Substitutions in a minibinder against YbgF

The target is YbgF, a Tol-Pal system protein from Chlorobiaceae. Its site is mostly helical and combines an N-terminal stretch with a surface near the C terminus. Binding has not been measured, and all structures and outcomes here are computed predictions.

Target sequence: MMKTRRFLFIPVILLSACASQNDMSYVQGEVSQLKQESQVIKQQSAGSYSEITQYREEVASLRGTVDQLQYDYRASMKRLDMEDSLLVRKTNDFESRIARIEQYLGIESDGTGKSLPPRVMPPPPASSTSGSAPGNAADQPKGPSSGAMQGANSPATGEALINEGLIKMKKLDFAGARDNFTAFMTGNPKSPKVADAQFYLAETYYNEKWYEKAILEYQVVIARYTKSLKRPAALYKQGLSFTRIGDEANAKARFKDVVNLYPQSPEAKLAQKSLEKK

Starting binder, 91 residues: SKEAEKMIRMVTEFGEIVQKLIADPEITEQGVLNYQQFAFMLIIRYLRKYLEEKDPKEKQIIKNLIADLRKILKELIKKLKELRKERKASQ

Backbone model:
């Protein structure tokens, strides 16, 4: 039994098909470029095997998703073409039957030139709906980079700045705590406690539930301070932050990194529990 | 939308961190490599969000953010090549 409801949605399907095809083409281009770039990063990488290999696998998974969507799209378009062809045949048959009845009844075919044109499915619009998005106008000024060097020859010790920042965190003065940690890092950029201050800076955003910002600030510890005793904690807390923003794939990757790189750390036990919960 | 505002903030702030990184004379090759991989992860994340998003205006926002992240990744790749070239020149 043919369902005419599909025919009634032809305009919606055509619009969706064009937008969906453009979307899939865009993502295919980006995936292809990511594949090439992942090989460059792999050649440049000195030992981040688990991270770049995981990301190369994710690129392949994205490609598979796009391929499946394109297959489903083509199959849907093929079914619509078959249904439209059936409708054209049925319409032509009915017109022929009506013409025979008119001839039998002696009713002249008044519209000898009134035969309806066959209903042909319009071709999909070969649309170049190139949205000229205003991408070049996204230069909203952020304030000057606060990471700029300042000579902080303060007589207060660098440890006093960190300790005061920690006290402010306990009082829930996270903005004031950040001022202390930033002042410490600016004034003491070569101190062995810079990684600690950076970790505490990230903790202020985590405690304010700014998980995206916390992820970025933990990454400074992870990426720049690779010998720090805070690195296992930064990886674990970044993983928790990814969980909070609903990115379970990246959360699990960070927990696995803790377990693999720091198996004897307290954070490895916590990360293992987090991996087992899901 | 609020979700788009969070994504815009994250990409903007990441770009600022990378700009400070590139200008820092203390930056190491390993640090740049770690940020390349992080930028790569963000592009994958936002491509997934692009496929899930149904609103054309939100899709365009995500597409613009991916373009910004790609510029950041290219800068990081370029910076690593420069650091390695300088290292070999000083040998």
């Amino acid at each position: 039994m043919m369902k005419t409801r599909r025919f009634l949605f032809i305009p919606v399907i055509l619009l969706s098909a064009c937008a969906s095809q453009n979307d899939m083409s865009y993502v295919q281009g980006e995936v292809s470029q990511l594949k090439q770039e992942s090989q460059v990063i792999k050649q440049q990488s000195a030992g981040s095997y688990s991270e770049i290999t995981q990301y190369r696998e994710e690129v392949a998974s994205l490609r598979g998703t796009v391929d499946q969507l394109q297959y489903d799209y083509r199959a849907s378009m093929k079914r619509l073409d078959m249904e439209d062809s059936l409708l054209v045949r049925k319409t032509n048959d009915f017109e022929s039957r009506i013409a025979r009845i008119e001839q039998y009844l002696g009713i002249e075919s008044d519209g000898t030139g009134k035969s309806l044109p066959p209903r042909v499915m319009p071709p999909p619009p070969a649309s170049s709906t190139s949205g000229s998005a205003p991408g070049n106008a996204a230069d909203q000024p952020k304030g000057p980079s606060s990471g700029a060097m300042q000579g902080a020859n303060s007589p207060a010790t660098g440890e006093a700045l960190i300790n005061e920042g920690l006290i402010k965190m306990k009082k829930l003065d996270f903005a004031g705590a950040r001022d202390n940690f930033t002042a410490f890092m600016t004034g003491n950029p070569k101190s062995p406690k810079v990684a600690d201050a950076q970790f505490y800076l990230a903790e202020t955003y985590y405690n304010e539930k700014w998980y995206e910002k916390a992820i970025l600030e933990y990454q400074v510890v992870i990426a720049r301070y690779t010998k720090s005793l805070k690195r296992p904690a930064a990886l674990y807390k970044q993983g928790l932050s990814f969980t909070r923003i609903g990115d379970e794939a990246n959360a699990k990757a960070r927990f696995k990194d803790v377990v693999n790189l720091y198996p004897q750390s307290p954070e490895a036990k916590l990360a293992q529990k987090s991996l087992e919960k899901k | 939308s609020k979700e788009a505002e969070k994504m815009i903030r994250m990409v903007t702030e990441f770009g600022e961190i990378v700009q400070k990184l590139i200008a820092d004379p203390e930056i190491t090759e390993q640090g740049v490599l770690n940020y390349q991989q992080f930028a790569f992860m963000l592009i994958i994340r936002y491509l997934r969000k692009y496929l899930e998003e149904k609103d054309p205006k939100e899709k365009q926002i995500i597409k613009n953010l991916i373009a910004d992240l790609r510029k950041i990744l290219k800068e990081l790749i370029k910076k690593l090549k420069e650091l390695r070239k300088e290292r070999k020149a000083s040998q």

Binder helix 1 faces the C-terminal surface, helix 3 follows the N-terminal stretch, and helix 2 reaches both. Each design is made from and compared with the current lead, initially the starting binder.

Design 1. With Q30E/Q37Y/L80G, predicted binding goes up. In binder helix 2, Gln30 and Gln37 only graze the target, whereas Glu30 hydrogen-bonds to target Thr226, and Tyr37 hydrogen-bonds to target Ser61 and rests against Leu62 and Arg254. In helix 3, Gly80 gives up the leucine's contact with target Gln44. The pose shifts, and the new helix 2 contacts plausibly outweigh the losses, although no substitution can be credited alone. This design becomes the current lead.

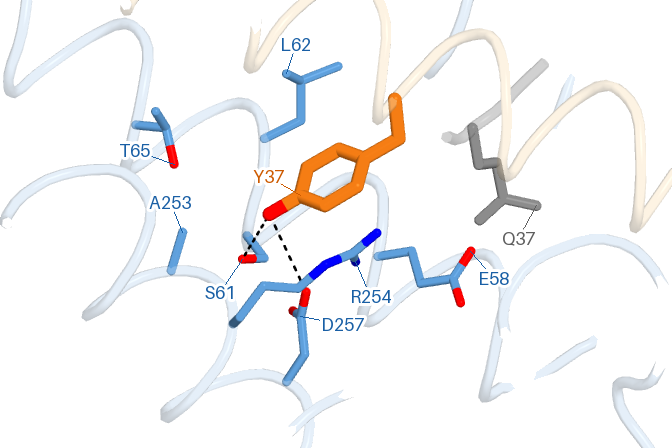
Q37Y among target Ser61, Leu62 and Arg254, with the old side chain gray, the new one orange and target residues blue. These views use one predicted model apiece and draw its polar contacts as dashes; the text goes by what most predictions agree on, which may be fewer bonds.

Design 2. Judged against the current lead, D24Y/Y37L/M41W confers greatly diminished predicted binding. The binder's loop residue Asp24 forms a salt bridge with target Arg224, which Tyr24 hardly reaches. In helix 2, Leu37 lacks the tyrosine's hydrogen bond and meets target Ile52 and Tyr55. Trp41 keeps the methionine's contact with target Phe242 and adds others, but loses Asn250 and Arg254 as the pose moves. Lost charge pairing and added bulk could both contribute.

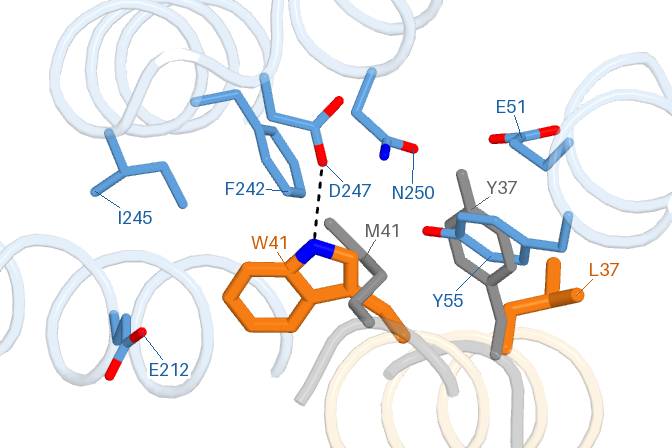
M41W and Y37L with target Tyr55, Phe242, Asp247 and Asn250.

Design 3. The binder with D24L is predicted to underperform the current lead by a wide margin. Leu24 still touches target Arg224 but cannot pair with its charge. The binder also shifts, losing the hydrogen bond from its Glu30 to target Thr226. This single substitution suggests that the loop's salt bridge helps hold the pose and that nonpolar contact cannot replace it.

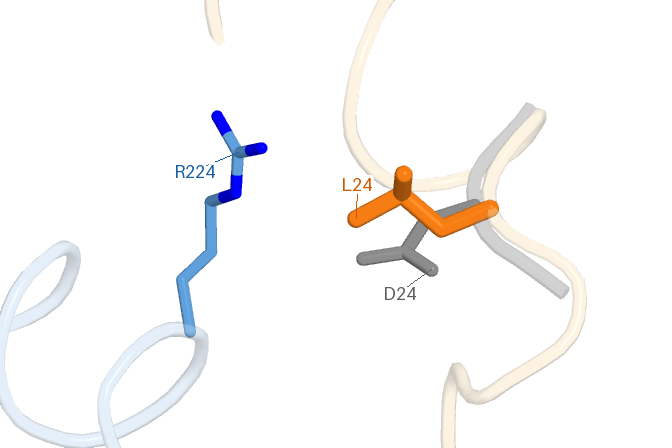
D24L beside target Arg224, with the old binder laid onto the new pose.

Design 4. With I66P, expected binding falls sharply. Binder Ile66, in helix 3, lies against target Tyr26, while the proline variant cannot be placed reliably on the target. Proline lacks the backbone amide hydrogen that a helix needs, so distortion of helix 3 is a likely cause.

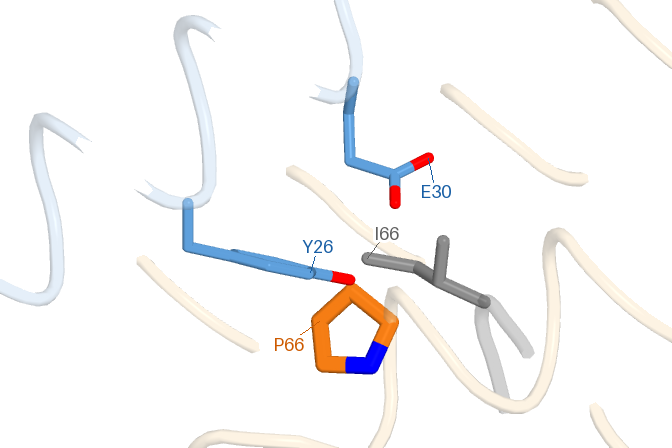
I66P near target Tyr26 and Glu30, with the variant laid onto the earlier design's pose.

Design 5. Relative to the current lead, F38L confers diminished binding in the model. Phe38, in binder helix 2, spans target Ile215, Leu216 and Gln219, but Leu38 reaches only Gln219. Binder Leu21 and Tyr35 also lose contact with target Arg224. Leucine, although hydrophobic, appears too small to cover the nonpolar patch beneath the ring.

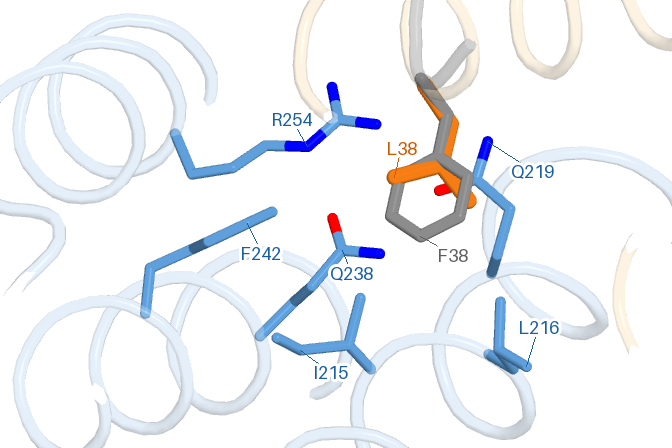
F38L with target Ile215, Leu216 and Gln219.

Design 6. The binder with I44N is predicted to outbind the current lead. Ile44, in binder helix 2, contacts target Thr65, Val66 and Leu69, whereas Asn44 only brushes target Leu34, Glu58 and Leu62. Giving up hydrophobic contact usually carries a cost, and the contacts do not explain this gain. The design becomes the current lead, carrying I44N forward with Q30E/Q37Y/L80G.

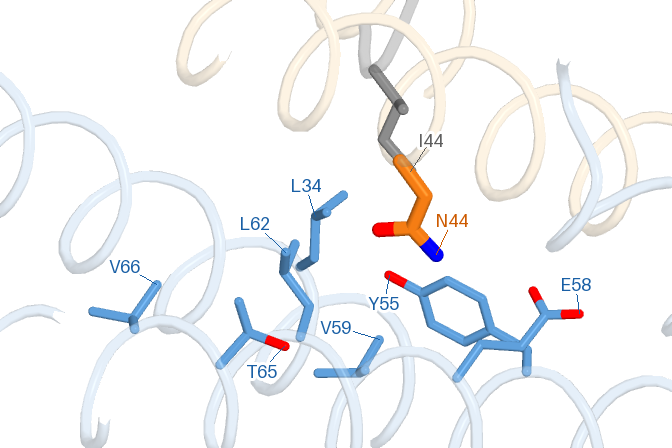
I44N among target Leu34, Glu58, Leu62, Thr65 and Val66.

Design 7. With R45D/E53D/I77Y, predicted binding drops steeply. In the lead, Arg45 of helix 2 forms a salt bridge with target Asp247, Ile77 of helix 3 touches target Glu37, and the binder's loop residue Glu53 has no lasting contact. The variant has no dependable pose, so its contacts are unknown. Asp45 could repel the target aspartate and Tyr77 could crowd the interface, but their effects are not separated.

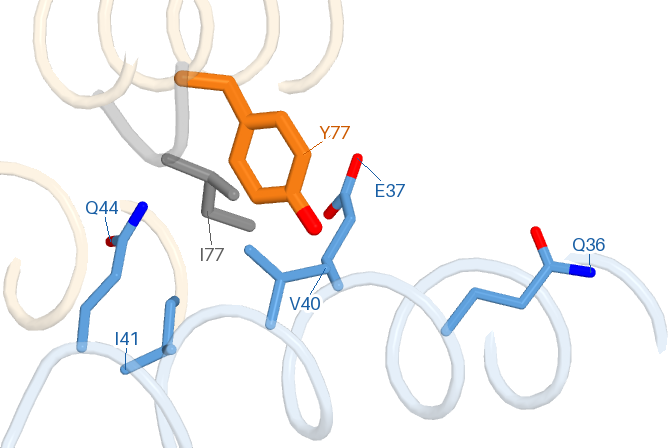
I77Y with target Glu37, Val40, Ile41 and Gln44.

Design 8. Compared with the current lead, R9K/F38L/R45Y confers much weaker computed binding. Lys9, in binder helix 1, preserves the arginine's contact with target Trp210. Leu38 again loses target Ile215 and Leu216, while Tyr45 stays against target Ile245 and Asp247 without the salt bridge. F38L is unfavorable alone in design 5, and removing the charge at position 45 may add to that cost.

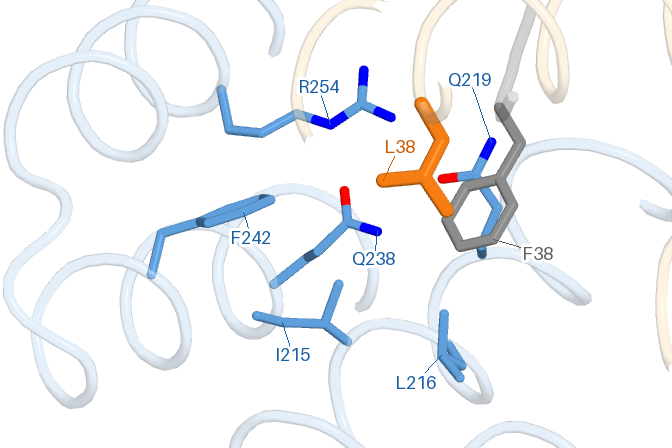
F38L with target Ile215, Leu216, Gln219 and Phe242.

Design 9. The binder with K20A/N34E/F38L is expected to fall far short of the current lead. Neither residue at position 20 of binder helix 1 engages the target steadily. In helix 2, Glu34 gives up the asparagine's contact with target Ala223 and gains a salt bridge to target Arg254, but approaches the like-charged Glu51. Leu38 again reaches only target Gln219, and the pose shifts. The new salt bridge apparently cannot offset the accompanying changes.

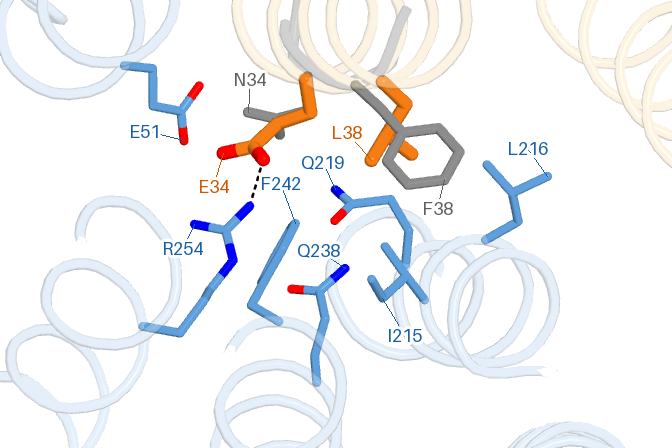
N34E and F38L with target Glu51, Ile215, Leu216, Gln219 and Arg254.

Design 10. With E13L, modelled binding goes down sharply. Glu13, in binder helix 1, pairs with target Lys213, and the leucine variant yields no trustworthy arrangement of the complex. As at position 24, a neutral side chain replaces an acid facing a basic target residue, which suggests that this salt bridge is another anchor.

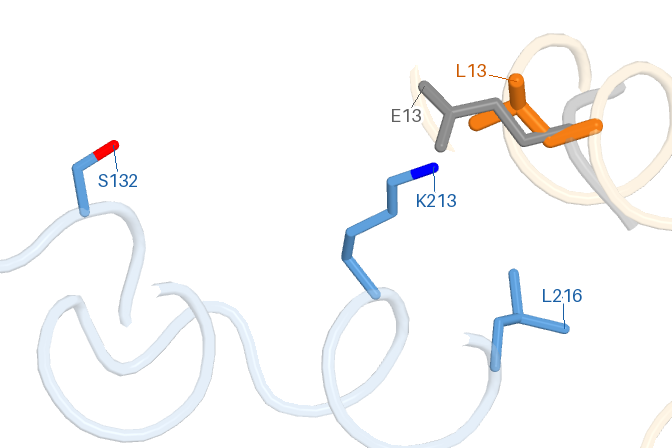
E13L with target Ser132, Lys213 and Leu216.

Design 11. Judged against the current lead, K20N/N34W/R84Q confers diminished predicted binding. Binder position 20 remains without a steady partner. Trp34 trades the asparagine's contact with target Ala223 for a broader surface that includes Pro122, Pro125, Ile215 and Leu216. In helix 3, Gln84 retains little of the arginine's contact with target Gln44. The pose moves, and binder Met10 and Leu21 lose target Ile215 and Arg224, respectively. The large ring may gain its contacts by displacing others, although it is not tested alone.

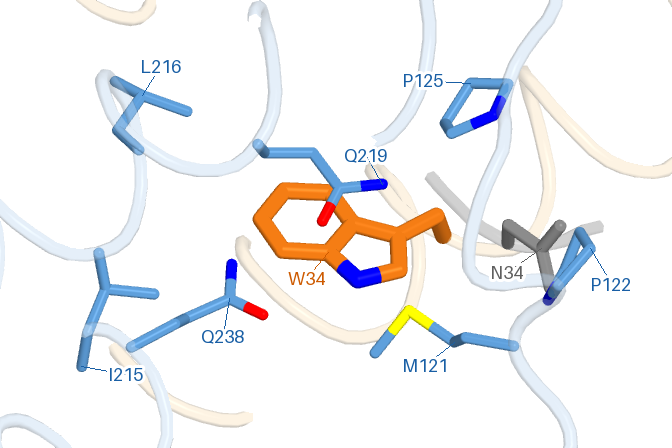
N34W among target Pro122, Pro125, Ile215, Leu216 and Gln219.

Design 12. The binder with E30V/Y37R/R84H is predicted to trail far behind the current lead. Val30 cannot make the glutamate's hydrogen bond to target Thr226. Binder Tyr37, which in this lead lies against target Tyr55 and Arg254, becomes an arginine close to the positive charge of Arg254. His84 keeps the contact with target Gln44. Repulsion and the missing hydrogen bond could both underlie the shifted pose and the decline.

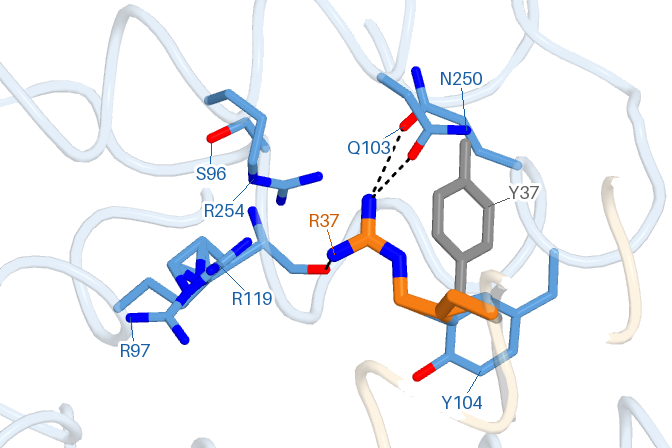
Y37R with target Asn250 and Arg254, with the old binder laid onto the new pose.

Design 13. With R9A, predicted binding stays about the same. Shortening this helix 1 side chain removes its contact with target Trp210, and the salt bridge between binder Glu26 and target Lys190 also disappears. Neither interaction seems essential, so salt bridges at this site probably differ in value. The current lead keeps Arg9.

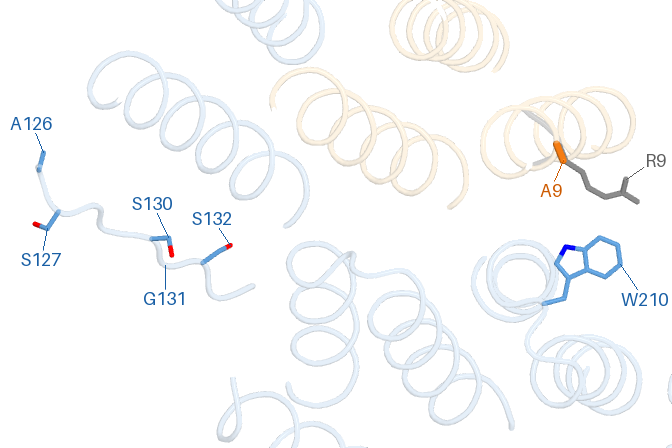
R9A with target Ser130, Ser132 and Trp210.

Design 14. Relative to the current lead, R84K confers essentially no change in computed binding. Lys84, in binder helix 3, maintains the contact with target Gln44 and adds a hydrogen bond to the backbone of Gln43. The two long, basic side chains appear interchangeable here, and the substitution is not carried forward.

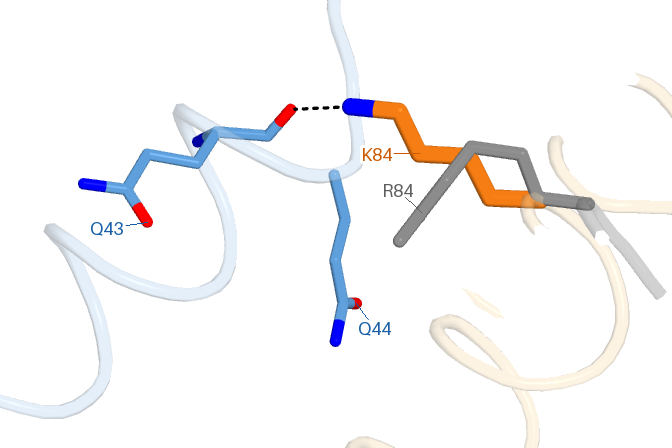
R84K beside target Gln43 and Gln44.

Design 15. The binder with K2M roughly matches the current lead in predicted binding. Neither lysine nor methionine makes a persistent target contact from the start of helix 1, which probably explains why losing the charge matters little. The lead is unchanged.

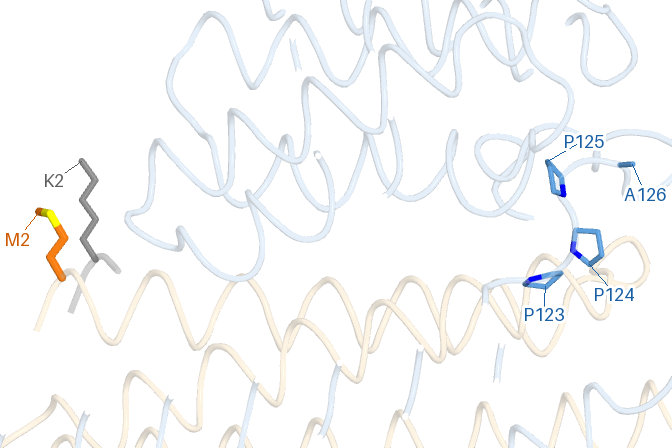
K2M with target Pro123, Pro124, Pro125 and Ala126.

Design 16. With S1Y, expected binding holds about level. The binder's first residue precedes helix 1 and has no stable target partner as either serine or tyrosine, so the added ring seems to find no useful surface. Ser1 is retained.

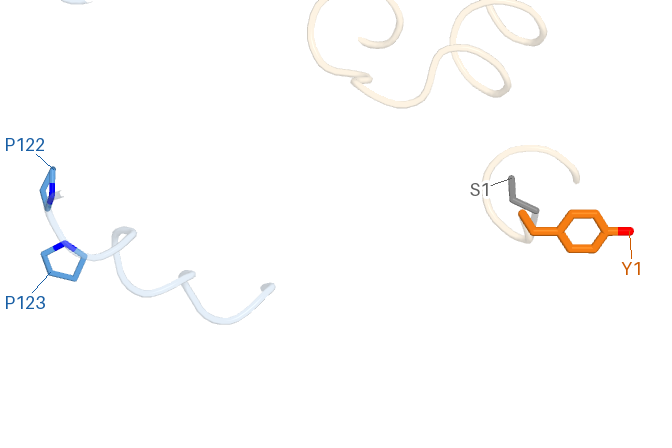
S1Y with target Pro122 and Pro123.

Design 17. Compared with the current lead, E3K confers no appreciable change in predicted binding. Position 3 of binder helix 1 lacks a consistent target contact with either charge, and presumably lies too far out for the reversal to matter. The lead keeps Glu3.

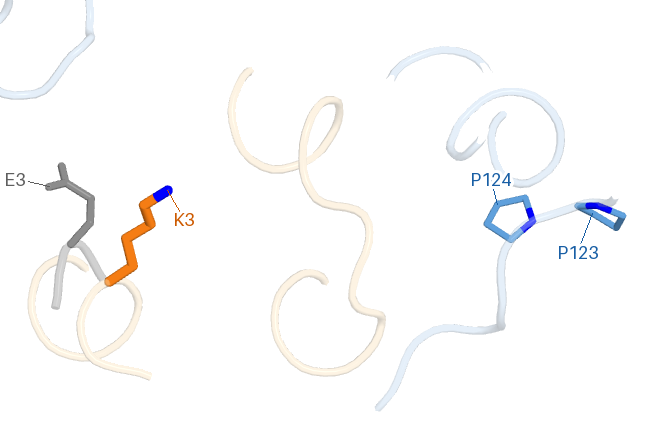
E3K with target Pro123 and Pro124.

The best binder overall is design 6, which carries Q30E/Q37Y/I44N/L80G. Its predicted binding is far better than that of the starting binder, and its interface is modelled with confidence.

Final sequence: SKEAEKMIRMVTEFGEIVQKLIADPEITEEGVLNYQYFAFMLINRYLRKYLEEKDPKEKQIIKNLIADLRKILKELIKKGKELRKERKASQ

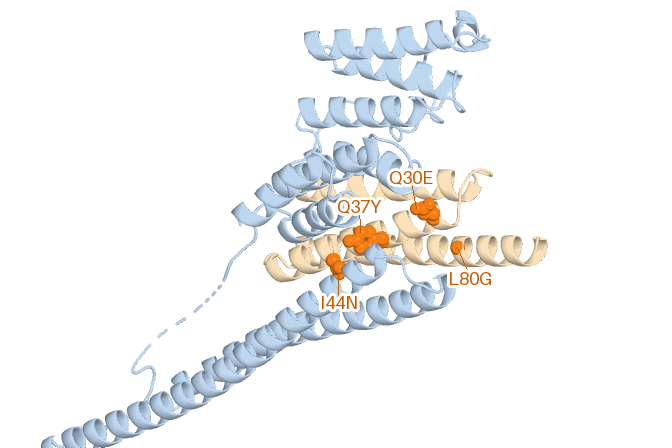
The whole final complex, with the target pale blue, the binder pale orange and the side chains that differ from the start as orange spheres.

Against YbgF, the predictions favor a helical binder that combines matched charges with aromatic and hydrophobic contact along helix 2. Single substitutions give the firmest evidence. They favor acids at binder positions 13 and 24, opposite target Lys213 and Arg224, and a phenylalanine ring at 38, over target Ile215 and Leu216. They also favor asparagine over isoleucine at 44, for reasons that remain unclear.

Combined substitutions more tentatively support binder Glu30 as a hydrogen-bond partner for target Thr226, Tyr37 against target Arg254, Met41 beside target Phe242 and Asn250, and Arg45 opposite target Asp247. Binder Phe40, Tyr50 and Arg70 engage the target's N-terminal stretch, but their importance is untested.

The predictions disfavor leucine in place of either anchoring acid or of Phe38, and proline at position 66 of helix 3. Designs with a positive charge at 37, no positive charge at 45, or glutamate or tryptophan at 34 also fare worse, though always alongside other changes. The single substitutions tried at binder positions 1, 2, 3, 9 and 84 are tolerated but bring no predicted gain.